Substitution series of a nanobody designed against UPF0102 protein MAMP_03125

The target was the UPF0102 protein MAMP_03125 from Pseudomonadota.

Target sequence: MFAREKGQQIEKQVSCYLQKHGMRLIQQNYHCRGGEIDLIMKEKDTLVFVEVRFRKNARFGSALESVNSQKQTKIIHTAQHYIQTTSSPYQHYRFDVVAVTPADSSIQIEWIKNAFQLS

Starting nanobody, numbered sequentially along the chain: QVQLVESGGGLVQPGGSLRLSCAASGFSSDVFFLYTMGWFRQAPGQGLEAVAAISGLGSYTYYADSVKGRFTISRDNSKNTLYLQMNSLRAEDTAVYYCAASFDVDPTTEDDMDYWGQGTLVTVSS

Co-folded model of the target and the binder:
Amino acid sequence: MFAREKGQQIEKQVSCYLQKHGMRLIQQNYHCRGGEIDLIMKEKDTLVFVEVRFRKNARFGSALESVNSQKQTKIIHTAQHYIQTTSSPYQHYRFDVVAVTPADSSIQIEWIKNAFQLS
Amino acid sequence: QVQLVESGGGLVQPGGSLRLSCAASGFSSDVFFLYTMGWFRQAPGQGLEAVAAISGLGSYTYYADSVKGRFTISRDNSKNTLYLQMNSLRAEDTAVYYCAASFDVDPTTEDDMDYWGQGTLVTVSS
Repeated sequence: MFAREKGQQIEKQVSCYLQKHGMRLIQQNYHCRGGEIDLIMKEKDTLVFVEVRFRKNARFGSALESVNSQKQTKIIHTAQHYIQTTSSPYQHYRFDVVAVTPADSSIQIEWIKNAFQLS
Repeated sequence: QVQLVESGGGLVQPGGSLRLSCAASGFSSDVFFLYTMGWFRQAPGQGLEAVAAISGLGSYTYYADSVKGRFTISRDNSKNTLYLQMNSLRAEDTAVYYCAASFDVDPTTEDDMDYWGQGTLVTVSS
């Protein structure tokens, strides 16, 4: 499917971008019943769960606005499953959102650190 | 500024073959492969028809029913180039062929294309 390949390409671009900015990749496309996480990364002693978004047009708001509360809940659920299942040693974690849009002959990346939290 | 330039059009007899090329320029390094590429055509007095499309890495292709088995789309991301190999050409393949690129995922919707070439004429005639 064209859409699946596009998503994988964008995730790779984001992973490379985040790694150049001091993160390391732990796992891609983690899934459990009820949800999935695009990228699981670490930044120093912090486990970072990353949601990757792409849109042709960014006119309708920021990357954070594209991840509604239902989507946030599924991401949090999947992250908790990951932490429990892998017996994660990290004491700090956060959720980031990264949006990619085309910008003429290139791409633009909007990276929102700590975009949402458990409540 | 992105430019798409088609070449390889011309006059050919029915049953013949032709290879179209589309050279893409103006993309930043390693961005071309993020774009879905396609060929569209417009025959005299007809609307624009999607002919073939290929995903950024080439894993997925689309062909119009009228060209399946005869045409092959391919791309070379190291050269920023798209190709259309046209075999067993018929009179009804006569058209201006356009190269197009889209960041979107729908390869057949002309309204979603971000860049267009100028077109190259293919004439299939005795």

All structures and binding outcomes were computed predictions rather than measurements.

Candidate 1 combined S28L and L34E in CDR1, and the model indicated a weaker interface than that of the starting design, which remained the baseline. One substitution added a hydrophobic side chain and the other replaced one with a charge. Neither design could be placed reliably on the target, so contacts could not explain the difference.

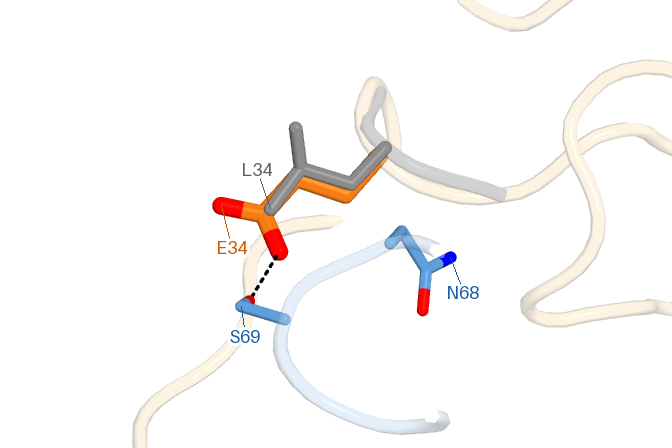
L34E near target N68 and S69, with the old binder laid onto the new pose (old side chain gray, new side chain orange, target residues blue). Here and below, any dashes link polar atoms that lie close in one sampled model; the discussion ignores those that don't recur across predictions.

Following S59I in CDR2 and F103Y in CDR3, candidate 2 was predicted to bind worse than the baseline. The pair exchanged a small polar residue for a branched hydrophobic one and added a hydroxyl to an aromatic ring. The pose remained uncertain, and the two effects could not be separated.

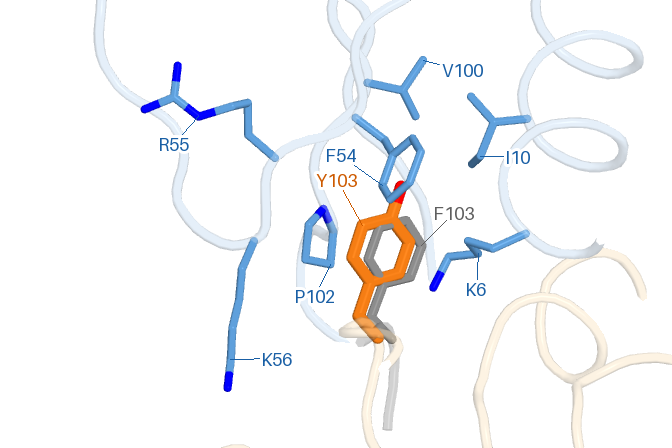
F103Y among target K6, I10, F54, K56, V100 and P102.

According to the structural model, P107G in CDR3 (candidate 3) decreased binding. Glycine in place of proline may have loosened the loop, but there was no dependable pose against which to check this.

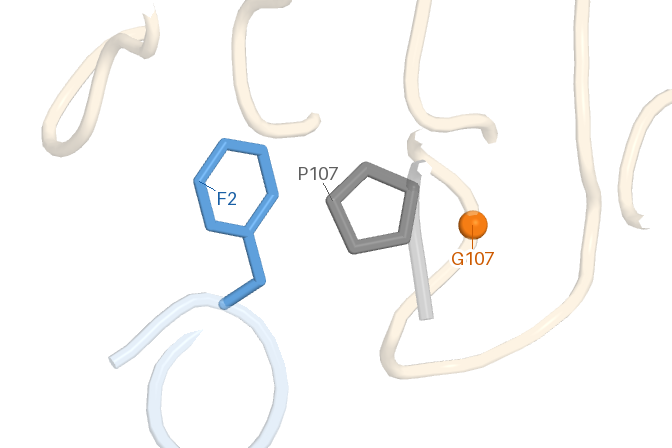
P107G with target F2.

Under V31W in CDR1 (candidate 4), predicted affinity moved downward. The binding mode was again unresolved, leaving the role of the bulky indole unexplained and the starting design as the baseline.

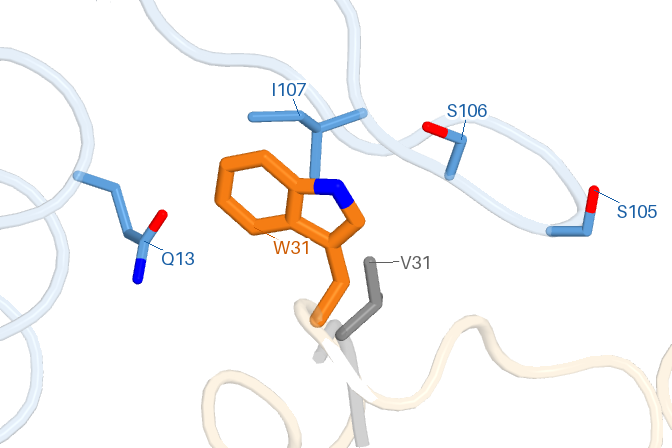
V31W with target Q13, S105, S106 and I107.

Candidate 5, the D112N variant in CDR3, was predicted to bind better and became the baseline. The complex now had a well-defined pose, in which binder N112 made a backbone hydrogen bond to target K56. Because that bond did not use the new amide, the benefit may have been indirect, perhaps arising from reduced charge repulsion within a very acidic loop.

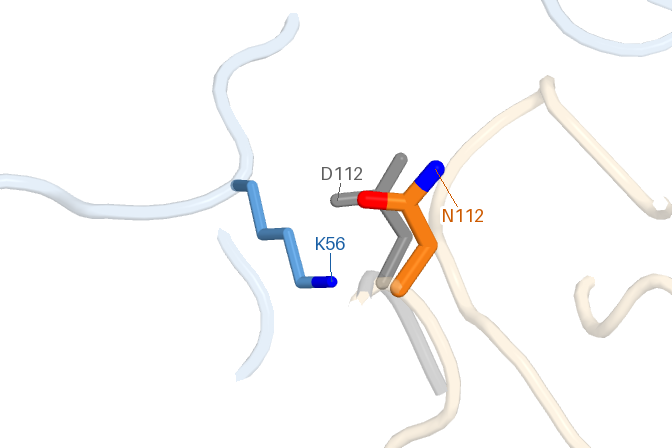
D112N with target K56.

For D104P in CDR3 (candidate 6), the model indicated a much weaker interface. Binder D104 had rested against target K56, whereas the variant could not be docked reliably. Proline removes both a charge complementary to lysine and a backbone NH, and it restricts the loop; any of these could have mattered.

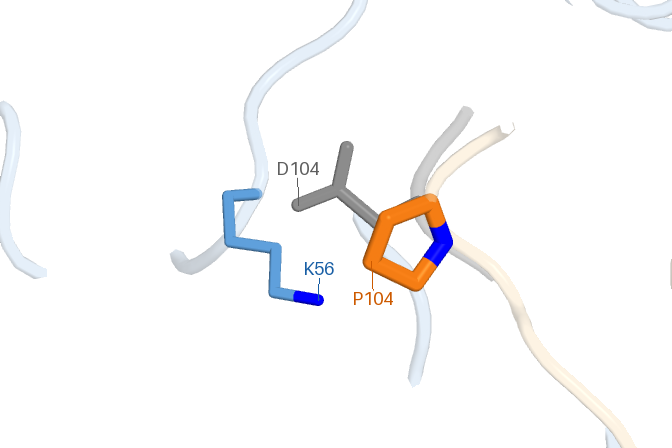
D104P with target K56.

Following F33S in CDR1, candidate 7 was expected to bind better than the baseline, and the substitution was retained. Both residues made the same backbone hydrogen bond to target Q9. Binder S28 gained contact with target S106, binder F103 exchanged target I10 for K6 and F54, and binder L34 lost target Q13. Removing the large ring may have let the loops settle differently.

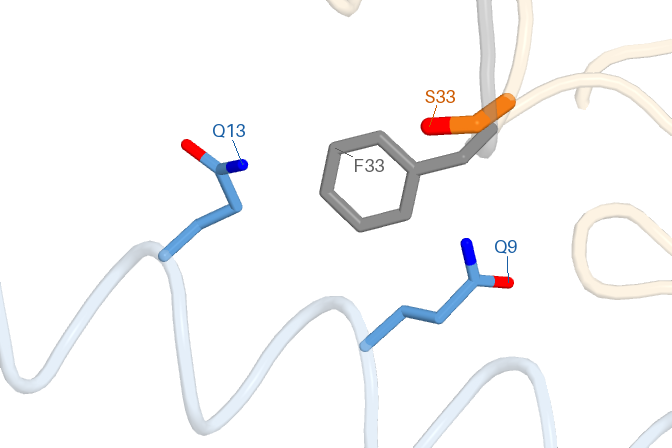
F33S with target Q9 and Q13.

According to the structural model, G56D in CDR2 together with V105D in CDR3 (candidate 8) sharply decreased binding. Binder G56 had bonded through its backbone to target E5, and binder V105 had lain against target A3, K6 and F54. The variant had no trustworthy pose. A new carboxylate beside target E5 could be repulsive, although this pair alone could not assign responsibility.

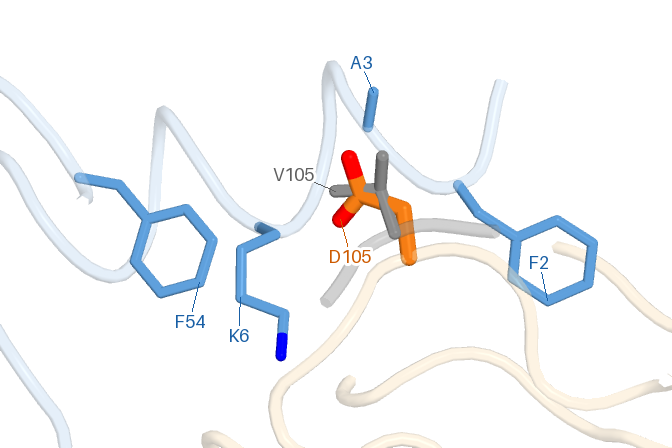
V105D with target F2, A3, K6 and F54.

Under S28E in CDR1 and S102T in CDR3 (candidate 9), predicted affinity rose, and both were carried forward. Binder E28 kept the main-chain hydrogen bond with target S105 and the contact with S106, while packing against S105 replaced the serine's side-chain bond. Binder T102 only grazed target K6 and K56, as the serine had grazed K56. Its neighbor F103 gained target V100 and lost K6. These small shifts did not single out either substitution.

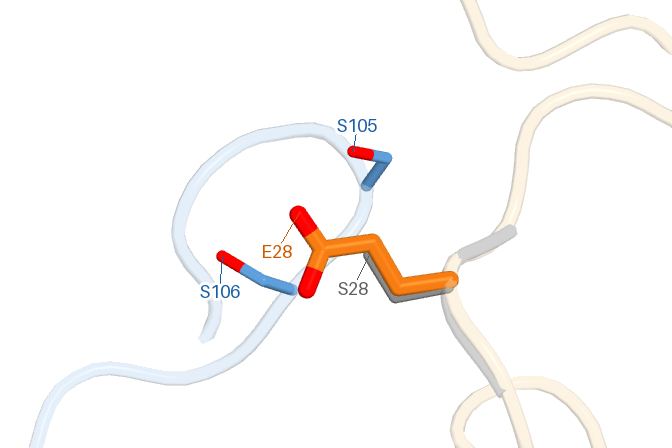
S28E with target S105 and S106.

Candidate 10, carrying T36L in CDR1 and D114Q in CDR3, bound better in the prediction and became the baseline. Binder position 36 still met target F2, now with a larger hydrophobic side chain suited to an aromatic ring. Binder Q114 gave up the aspartate's salt bridge to target K56, instead packing against that lysine and hydrogen bonding to its backbone. Binder F103 gained target K6 and K56, while binder V2 and A53 lost target S105 and F2, respectively. Either substitution could have supplied the gain.

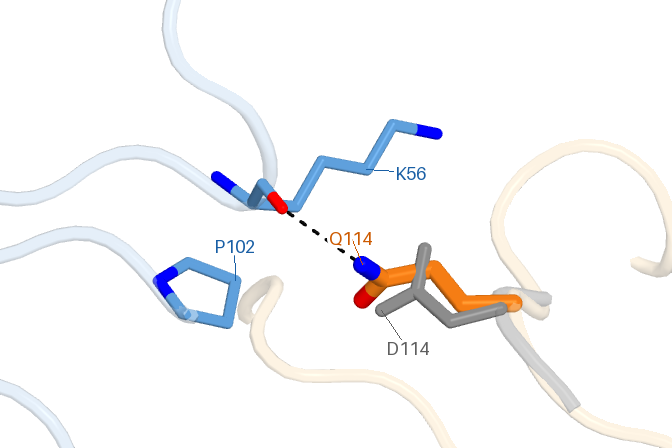
D114Q with target K56 and P102.

The model indicated that G58Q in CDR2 (candidate 11) left the interface about as strong, and it was not retained. Glutamine, like glycine, made only marginal contact with target E5, suggesting that the added side chain found little to engage.

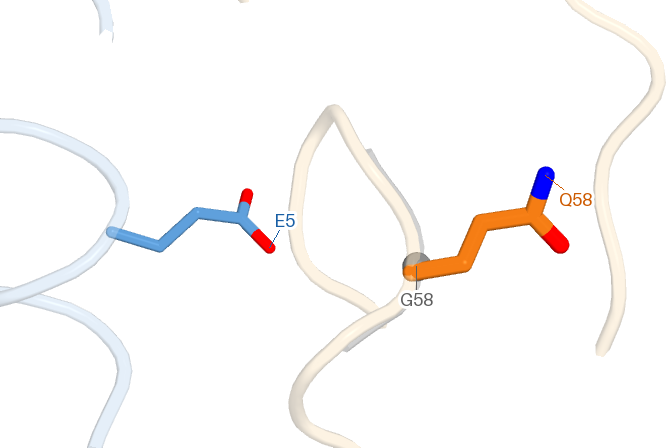
G58Q with target E5.

Following Y62F in CDR2, candidate 12 was predicted to bind about as well as the baseline, which stood. Both rings lay against target F2, so the tyrosine hydroxyl appeared dispensable.

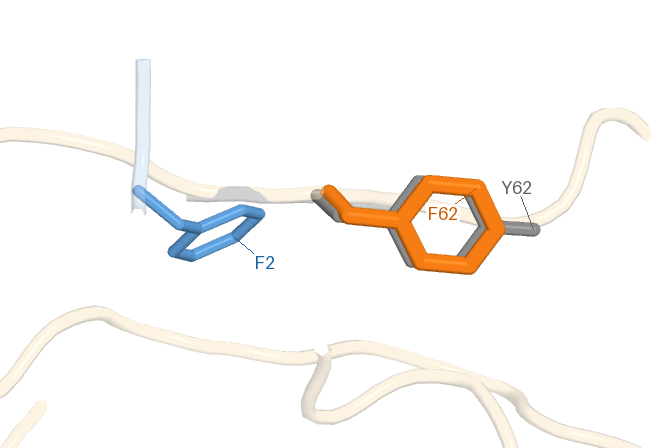
Y62F with target F2.

According to the structural model, E28T in CDR1 with V105Q in CDR3 (candidate 13) greatly decreased binding. Binder E28 had engaged target S105 and S106, and binder V105 had covered target A3, K6 and F54, but the variant's placement was uncertain. A β-branched threonine might have disturbed the backbone pairing, or the longer glutamine might have fitted poorly; neither was tested alone.

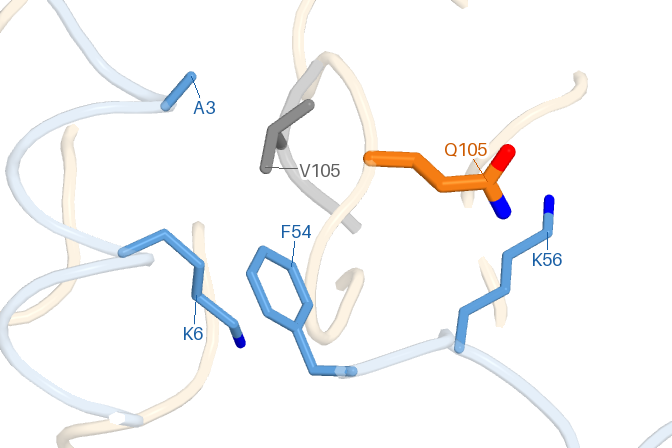
V105Q near target A3, K6, F54 and K56, with the variant laid onto the earlier design's pose.

Under the CDR1 reversion E28S (candidate 14), predicted affinity hardly moved, and the baseline kept E28. Serine preserved the main-chain bond with target S105 and the contact with S106, and it replaced packing against S105 with further hydrogen bonds. Binder L34 lost target I107. This equivalence suggested that S102T had contributed the gain in candidate 9, although the background had since changed.

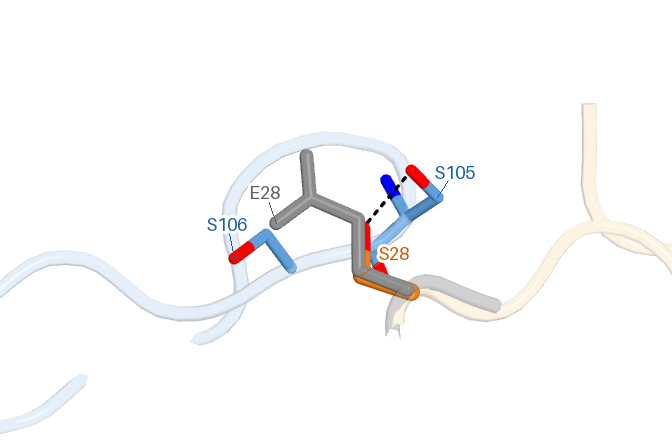
E28S with target S105 and S106.

Candidate 15, carrying L34D in CDR1 and S59H in CDR2, was predicted to bind far worse and lacked a reliable pose. Binder L34 had packed against target Q9, Q13 and I107, with a backbone bond to K6, while binder S59 had bonded to target E5 through both backbone and hydroxyl. Placing a charge in a partly hydrophobic site and losing the small hydroxyl donor were both plausible causes.

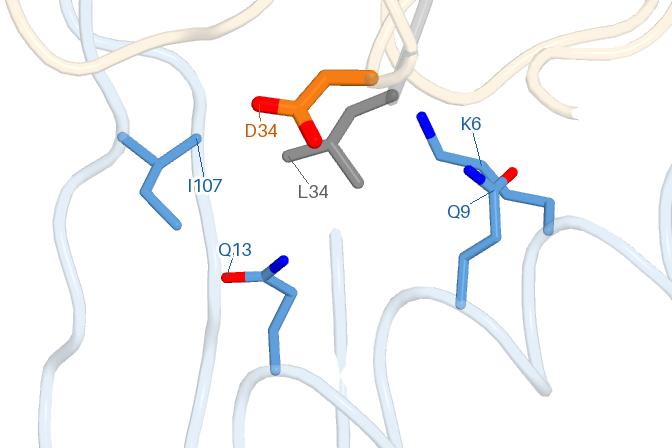
L34D near target K6, Q9, Q13 and I107, with the variant laid onto the earlier design's pose.

For V105D alone in CDR3 (candidate 16), the model indicated an interface of similar strength, and valine was kept. Aspartate met the same target residues, A3, K6 and F54, with the lysine perhaps offsetting its charge. Binder E28 gained a hydrogen bond to target S106, and the binder D111 backbone gained one to target K56. This tolerance pointed to G56D, or the combination, as the liability in candidate 8, with the caveat that the baselines differed.

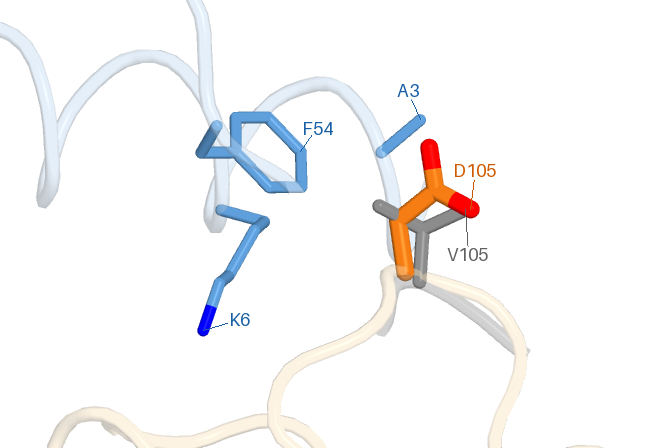
V105D with target A3, K6 and F54.

Following L34Y in CDR1 and S55N in CDR2, candidate 17 was expected to bind much worse than the baseline. Binder Y34 newly reached target I10 and V100 and exchanged packing against Q9 for a backbone bond. Binder V2, V31 and S33 also gained contacts. Binder N55 still touched target F2 but lost the serine's hydrogen bond to target E5, and binder G56 and L57 lost their hold on E5 too. Releasing this glutamate probably outweighed the gains, although either substitution could have caused it.

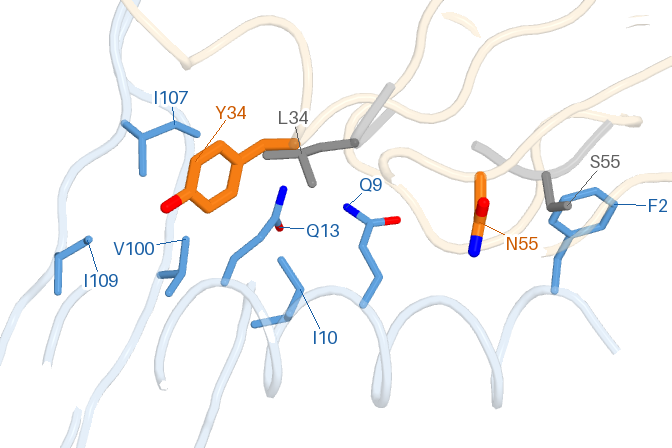
L34Y and S55N with target F2, Q9, I10, Q13, V100, I107 and I109.

The best design overall was candidate 10, which carried S28E, F33S, T36L, S102T, D112N and D114Q. Its interface was modelled with confidence, and its predicted binding was far better than that of the start.

Final sequence: QVQLVESGGGLVQPGGSLRLSCAASGFESDVFSLYLMGWFRQAPGQGLEAVAAISGLGSYTYYADSVKGRFTISRDNSKNTLYLQMNSLRAEDTAVYYCAATFDVDPTTEDNMQYWGQGTLVTVSS

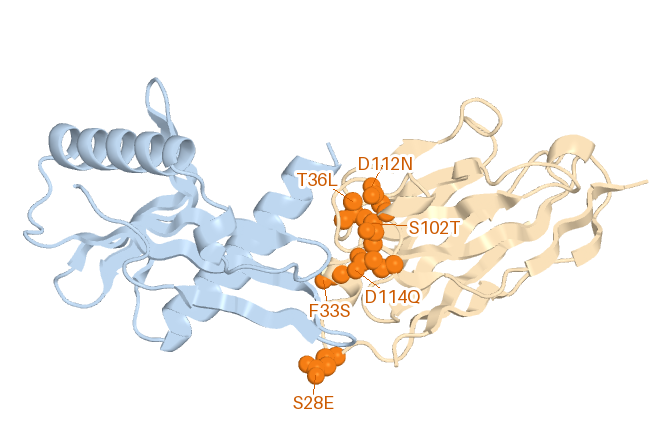
The final complex, with the target in pale blue, the binder in pale orange and side chains that differ from the start as orange spheres.

Overall, the predictions favored a binder that gripped the target's N-terminal helix. Target E5 was held by the hydroxyls of binder S55 and S59 and the backbone of binder G56, L57 and S59. Every candidate that enlarged binder position 55, 56 or 59 fared worse, although always alongside a second substitution, so small residues appeared safest there. Target F2 was surrounded by mostly hydrophobic or aromatic binder residues, including L36, Y60, P107 and either tyrosine or phenylalanine at 62. Binder L34 and F103 bridged the helix and the strand containing target I107, and no candidate replacing this leucine or phenylalanine improved the prediction.

Around this core, the predictions favored neutral amides at binder 112 and 114 while retaining binder D104 beside target K56, along with serine at binder 33 and probably threonine at 102. Binder position 28 paired with target S105 through its backbone and accepted glutamate or serine, while binder 105 accepted valine or aspartate. The binder changes to avoid were proline at 104, the E28T and V105Q pair and, less certainly, acidic or bulky residues at 34, tryptophan at 31, glycine at 107 and anything that loosened CDR2 around target E5.